The target is an opioid growth factor receptor-related protein from Gammaproteobacteria.

Target sequence: HFWLEHDHKYIQVLFPIDEGTKFNQHAPLVTQADREAFANSEELRIAHLKVLDLLLDFWGLQRDGCEISSLLELSPANHVWLKSHDHNQLRLTRAIRSLYLLGNEQIAANLCDFLVAAARETGMVSDKTVEYWRNALKG

Starting nanobody, numbered sequentially along the chain: EVQLVESGGGLVQAGGSLRLSCAASGSDSDIIVAGWYRQAPGKQRVVVASILSSVFKQYSNSVKGRFTISRDNAKNTVYLQMNSLKPEDTAVYYCWLLLSRRGFYWGQGTQVTVSS

Co-folded model of the target and the binder:
Amino acid sequence: HFWLEHDHKYIQVLFPIDEGTKFNQHAPLVTQADREAFANSEELRIAHLKVLDLLLDFWGLQRDGCEISSLLELSPANHVWLKSHDHNQLRLTRAIRSLYLLGNEQIAANLCDFLVAAARETGMVSDKTVEYWRNALKG
Amino acid sequence: EVQLVESGGGLVQAGGSLRLSCAASGSDSDIIVAGWYRQAPGKQRVVVASILSSVFKQYSNSVKGRFTISRDNAKNTVYLQMNSLKPEDTAVYYCWLLLSRRGFYWGQGTQVTVSS
């Protein structure tokens, strides 16, 4: 749990995407071949979901099949991404994008829907962040 | 207590090869993701290679074609085969592992020095 809050270097590897900041020469990018490999390999998609489940726990969330939920009341104390300008808001955007690209599209969509609903219920997340979350599902 | 044991570093001439290994001890948890970062003198730690499962591998552009990451699940060990080494590959190399139910761990680092 605690290591995820204090070690930020790994997210680029755990949730690879097709855009760098962009073309940061150190971060590898998802190719069309990678997308096809994941689409054709249940093993890879399951392994990627194991990564997601560890991060969901840190984010105060859980997954059952394709469904995303929270066992705890929505609050900044239980969900770090409800804090203003929290770096985890961008990490969630990256997770949604990576899952979408790599063959877990329904889970990516359900994660996005949960986050958008939570943002609207609490009023604690900016419209700009909600837009980033939604845009992670496009393309 | 989980500990990562890195080995295989050292001094080598340009054009040579080294094989780094990283073993997780003190845990029965499976490796989900593994990889290597490196830190050259005066620079930030940057990604070198990563592997998800046994098959999905990614490499930085600077090492693609020269380095190969692999893993042996029975030994809970990750390897980095480094061929055609260059002086600019000189760095401290850090393994990292994401262990199921345990989280993310860094090794202590192993020095690789490539002389011209």

No experiment stands behind the structures and binding outcomes below; all are computed predictions.

## Step 1: Positions 56, 103 and 104

The first mutations are F56->Y/G103->S/F104->D. Binder F56 packs against target D34, F38 and L44, G103 grazes target W3, and F104 contacts target W3 and Y10. Where these mutations are made, predicted affinity slips. Y56 hydrogen-bonds to target D34 but leaves L44, S103 makes no lasting contact, and D104 only brushes the surface. The lost hydrophobic packing probably outweighs the polar gains, including a salt bridge from binder R102 to target D57.

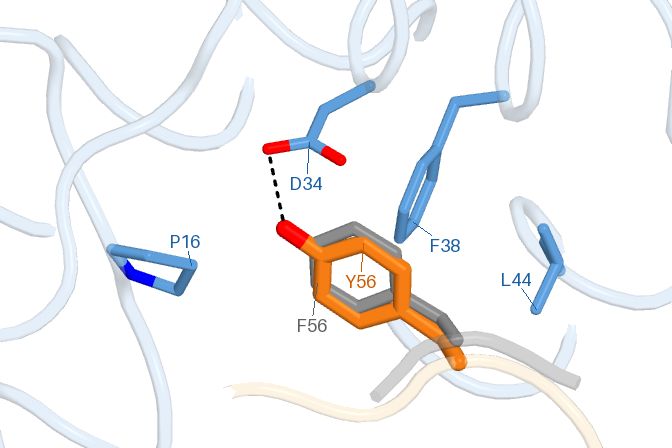
F56->Y beside target P16, D34, F38 and L44, with the old side chain gray, the new one orange and target residues blue. Throughout, dashed lines are the polar contacts of just the one model drawn; the text counts only contacts that most of the models share.

## Step 2: Positions 56 and 96

F56->N/W96->F changes binder F56 again, along with W96, which rests on target V13 and L14. Predicted binding is sharply down against the running best. No reliable bound structure emerges, perhaps because two aromatic anchors shrink at once.

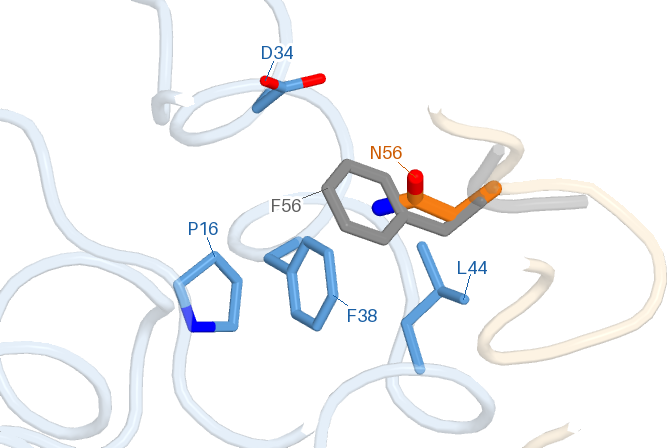
F56->N with target P16, D34, F38 and L44.

## Step 3: Positions 53 and 96

In S53->F/W96->L, the binder's serine hydrogen-bonds to target E43, and its tryptophan covers target V13 and L14. Compared with the running best, the pair produces much looser predicted binding. F53 touches target A47 but cannot keep the hydrogen bond, while L96 reaches only target Y10. Leucine may be too small to replace the broad indole ring.

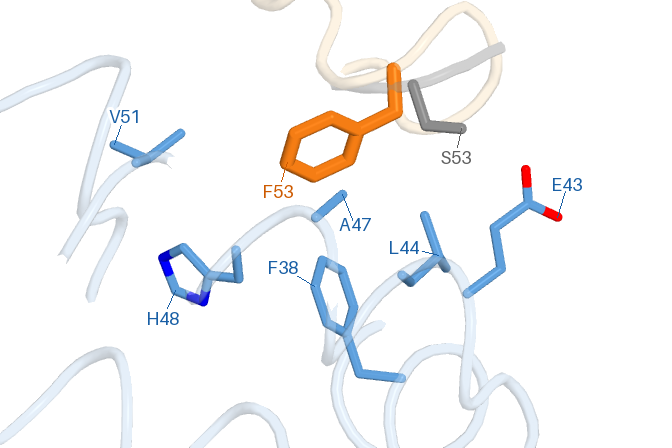
S53->F with target F38, E43, L44, A47, H48 and V51.

## Step 4: Positions 96, 98 and 104

W96->E/L98->I/F104->Y alters three binder residues in CDR3: W96 on target V13 and L14, L98 on target L14, V51 and L54, and F104 on target W3 and Y10. Modelled affinity falls. E96 scarcely reaches the target, I98 retains only L14, and Y104 trades Y10 for L4. Binder Y37 also loses its hydrogen bond to the target K9 backbone. A charge probably suits this nonpolar patch poorly.

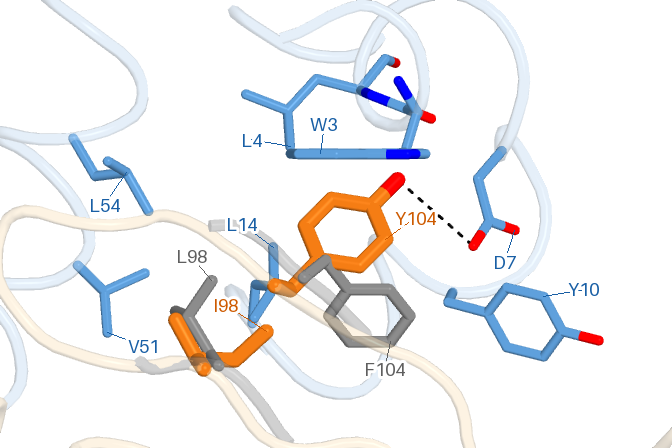
F104->Y/L98->I near target W3, Y10, L14, V51 and L54.

## Step 5: Positions 58, 99 and 102

Next comes Q58->M/L99->I/R102->G. Binder Q58 lies against target P28, while L99 and R102 graze target L54 and W3, respectively. Predicted binding is up, and this variant becomes the running best. M58 spreads over target P16, P28 and L29, I99 remains peripheral, and G102 has no lasting contact. Flexible, nonpolar methionine plausibly suits these proline-containing loops, though its contribution is not isolated.

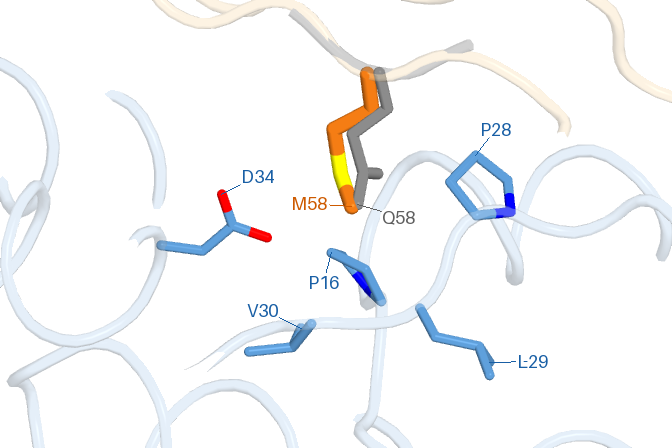
Q58->M with target P16, P28, L29, V30 and D34.

## Step 6: Positions 52 and 99

L52->G/I99->S replaces a binder leucine seated on target F38 and A47, and an isoleucine that skims target L54. Relative to the running best, this produces far looser predicted binding. The complex cannot be modelled with confidence. Glycine has no side chain, so it probably leaves a hole between the target's helices.

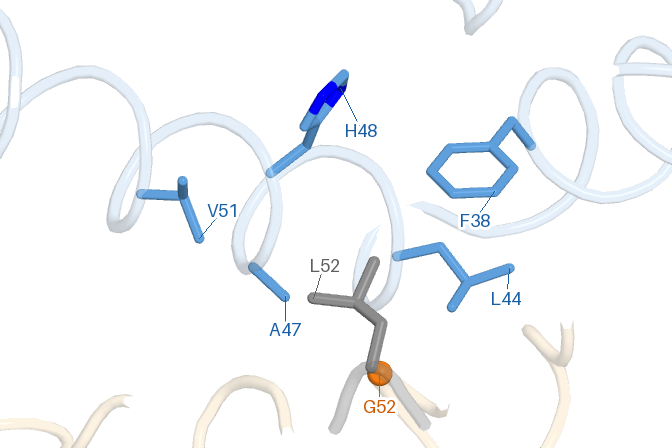
L52->G with target F38, L44, A47, H48 and V51.

## Step 7: Positions 50 and 58

S50->T/M58->R changes the binder serine against target V13 and the methionine across target P16, P28 and L29. With these mutations, expected affinity drops. T50 still touches V13, and R58 gains a salt bridge to target D34 and a hydrogen bond to the L29 backbone. However, P16 is released, and binder Y37 loses its hold on target K9 and V13. The new polar bonds apparently do not repay these losses.

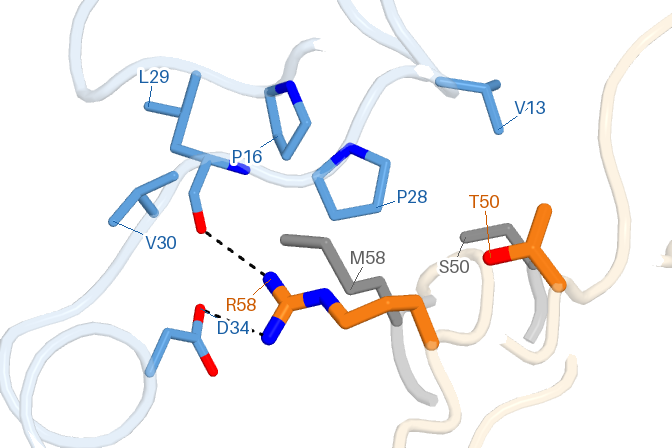
M58->R/S50->T with target V13, P16, P28, L29, V30 and D34.

## Step 8: Positions 32, 50, 56 and 58

I32->F/S50->T/F56->W/M58->F adds bulk at four binder positions. I32 touches target K50, S50 touches target V13, F56 covers target D34, F38 and L44, and M58 spans target P16, P28 and L29. Computed binding is far below the running best. W56 adds target P16 and a hydrogen bond to D34, and F32 keeps K50, but F58 holds only P28 and T50 nearly leaves V13. Binder Y37 again loses its hydrogen bond, suggesting that the combined bulk disturbs the fit.

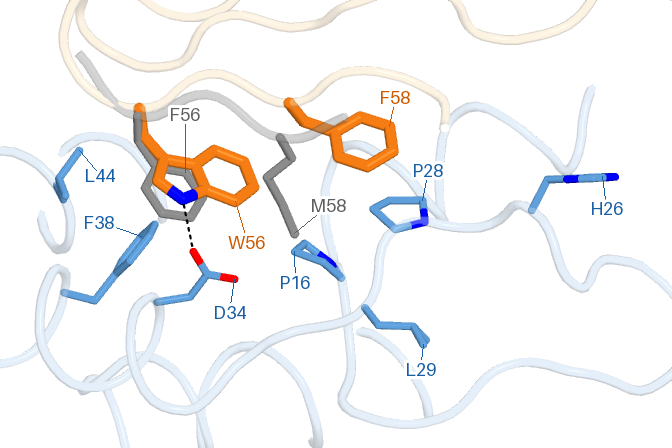
F56->W/M58->F near target P16, P28, D34, F38 and L44.

## Step 9: Positions 53, 55 and 58

S53->I/V55->L/M58->F involves the binder's hydrogen bond from S53 to target E43, V55's contact with target L44, and M58's loop contacts. The set produces looser predicted binding than the running best. I53 and L55 both pack against target E43 and L44, and F58 misses target L29. Crowding an acidic residue with nonpolar groups may be costly, and a rigid ring may follow the loops less well than methionine.

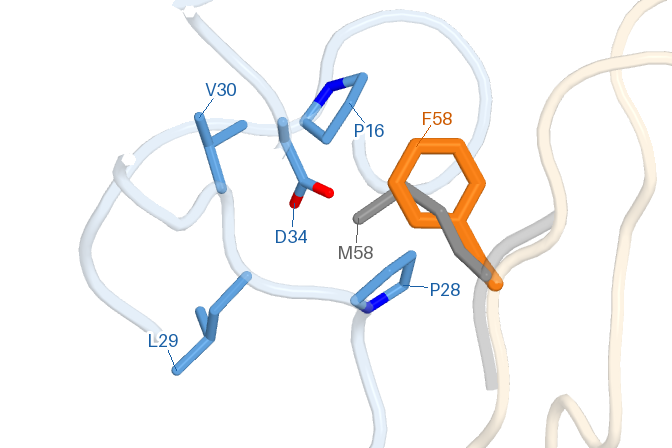
M58->F with target P16, P28, L29, V30 and D34.

## Step 10: Positions 32 and 104

In I32->L/F104->S, binder I32 touches only target K50, while F104 by now lies on target L4, Y10 and L14. Where these mutations are made, predicted affinity climbs, and both are carried forward. L32 reaches target A47, K50 and V51, and S104 sits against target W3. Binder L98 gains W3 and M58 gains target V30, although S53 loses its hydrogen bond. Leucine's more distant branch may fit the helix better, and serine may give neighbors room.

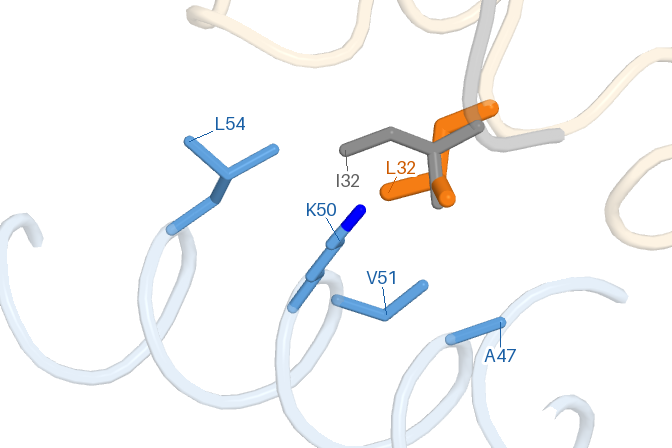
I32->L with target A47, K50, V51 and L54.

## Step 11: Positions 102 and 103

G102->D/G103->D replaces two binder glycines that lightly touch target L54 and W3, respectively. Modelled binding is down against the running best. D103 packs against W3 and hydrogen-bonds to it, while D102 finds no stable partner. The contacts do not explain the decline; the loop may need glycine's flexibility or tolerate adjacent charges poorly.

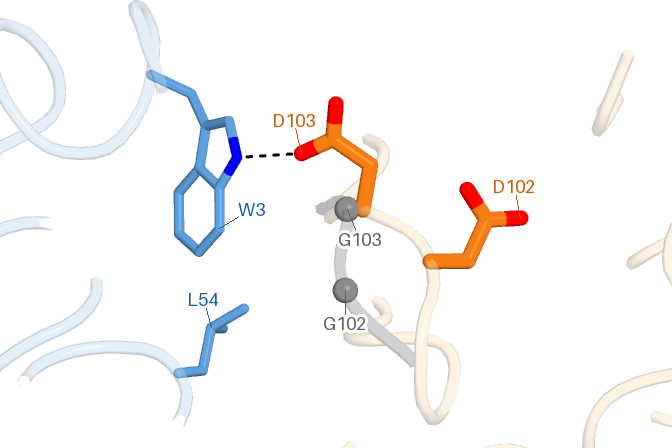
G102->D/G103->D with target W3 and L54.

## Step 12: Positions 56 and 104

F56->L/S104->T changes the binder ring on target D34, F38 and L44, and the serine on target W3. Compared with the running best, it produces much looser predicted binding. T104 keeps W3, but L56 retains only F38. The likelier cause is position 56, where leucine covers less of the helical surface.

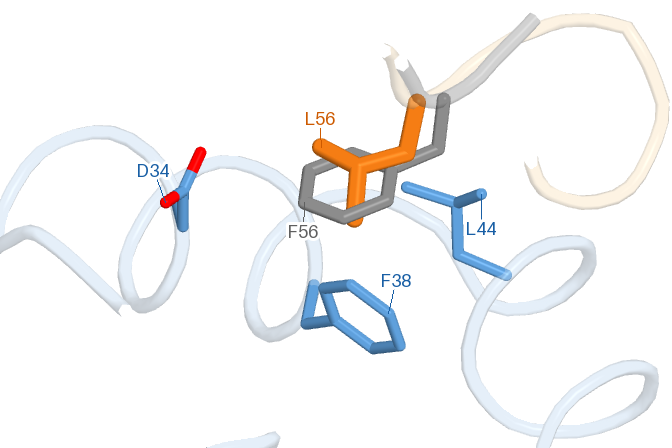
F56->L with target D34, F38 and L44.

## Step 13: Positions 32, 59 and 104

In L32->F/Y59->D/S104->F, binder L32 contacts target A47, K50 and V51, Y59 skims target P28, and S104 meets target W3. Expected affinity slips. F32 and D59 keep their predecessors' partners, while F104 returns to target L4, Y10 and L14, and binder L98 loses W3. Packing around that tryptophan may matter, but the contacts single out no cause.

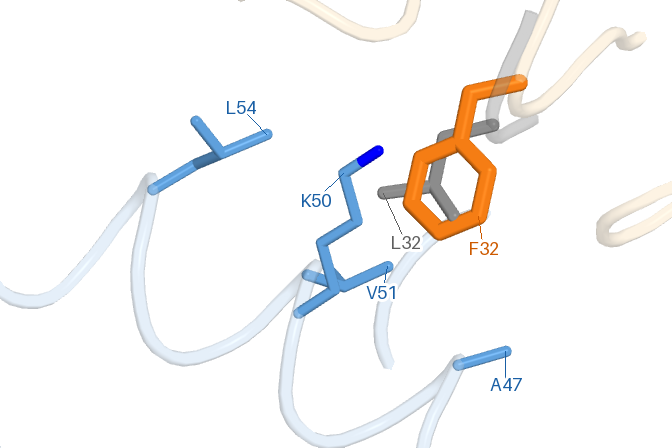
L32->F with target A47, K50, V51 and L54.

## Step 14: Positions 58 and 59

M58->N/Y59->F alters the binder methionine spanning target P16, P28, L29 and V30, and the tyrosine at the edge of P28. Predicted binding is down against the running best. N58 holds only P28, F59 stays marginal, and binder L98 and S104 lose target W3. Asparagine is probably too short and polar to bridge the loops.

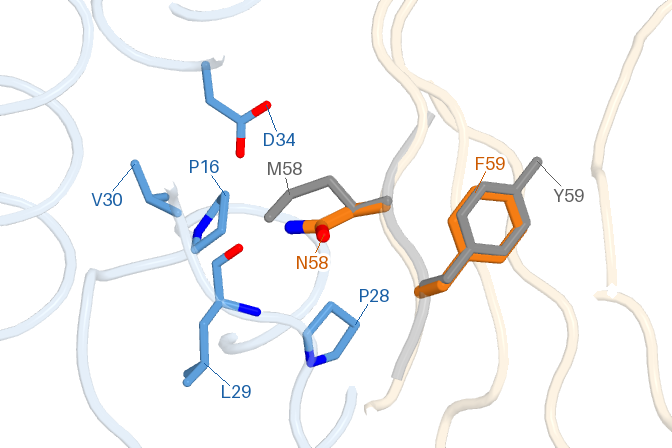
M58->N/Y59->F with target P16, P28, L29, V30 and D34.

## Step 15: Positions 50 and 100

S50->L/S100->R enlarges two binder serines, the first packed against target V13 and the second just reaching target L54. The pair produces far looser predicted binding than the running best. No dependable complex is found. Leucine may not fit beside V13, and arginine may be repelled by target K50.

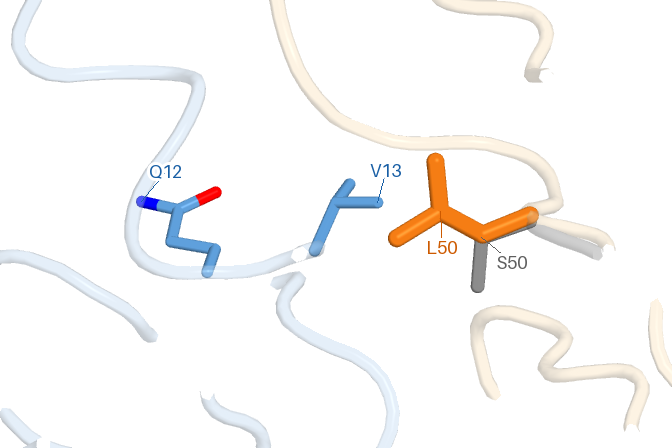
S50->L, overlaid on the earlier design's pose, with target Q12 and V13.

## Step 16: Positions 28, 58 and 104

In D28->I/M58->Q/S104->D, binder D28 has no lasting contact, M58 covers target P16, P28, L29 and V30, and S104 touches target W3. Where these mutations are made, computed affinity declines. I28 stays clear of the target, Q58 gives up L29 and V30, and D104 barely meets W3. Reduced packing seems to outweigh the restored hydrogen bond between binder S53 and target E43.

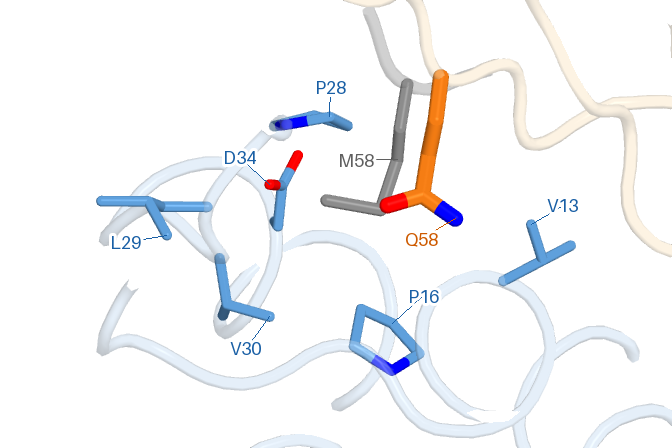
M58->Q with target V13, P16, P28, L29, V30 and D34.

## Step 17: Positions 30, 99, 100 and 103

D30->N/I99->Y/S100->E/G103->S changes peripheral binder residues: D30 makes no lasting contact, I99 and S100 skim target L54, and G103 grazes target W3. Predicted binding is up, making this the running best. E100 forms a salt bridge with target K50, and the backbone of binder G102 hydrogen-bonds to target W3. The other three mutations add no contacts. The charge pair is a plausible contributor, though it is never tested alone.

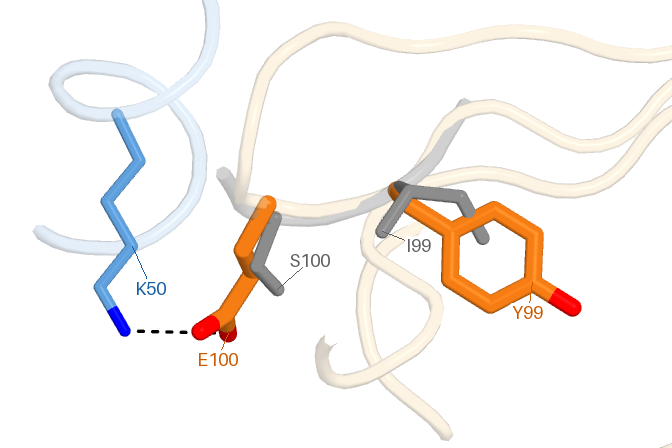
S100->E/I99->Y with target K50.

## What the target favors

The step 17 design is the best overall, with a confidently modelled interface and far stronger predicted binding than the start. It carries D30->N/I32->L/Q58->M/L99->Y/S100->E/R102->G/G103->S/F104->S.

Final sequence: EVQLVESGGGLVQAGGSLRLSCAASGSDSNILVAGWYRQAPGKQRVVVASILSSVFKMYSNSVKGRFTISRDNAKNTVYLQMNSLKPEDTAVYYCWLLYERGSSYWGQGTQVTVSS

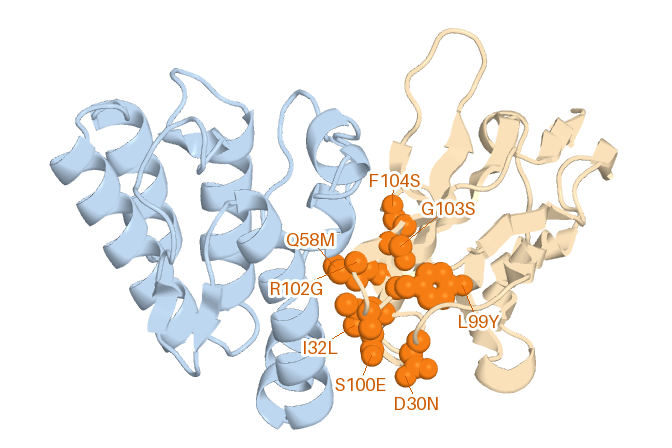
The final complex, with the target pale blue, the binder pale orange and side chains that differ from the start as orange spheres.

Because mutations always come in groups, preferences at single positions are inferences. The predictions favor a hydrophobic center of well-fitted binder side chains: F56 and L52 around target F38, W96 and L98 around target W3 and L14, L32 along target A47, K50 and V51, and flexible M58 across target P16 and P28 to V30.

Around that center, they favor small serines at binder positions 50 and 104, an acidic residue at 100 facing target K50, and glycine at 102. Framework Y37 and W106 supply hydrogen bonds to the target K9 backbone and D7, respectively.

The predictions disfavor shrinking binder positions 52, 56 or 96, enlarging 50, and placing polar or aromatic residues at 58. New polar bonds appear most useful at the rim, where they can be added without giving up hydrophobic packing.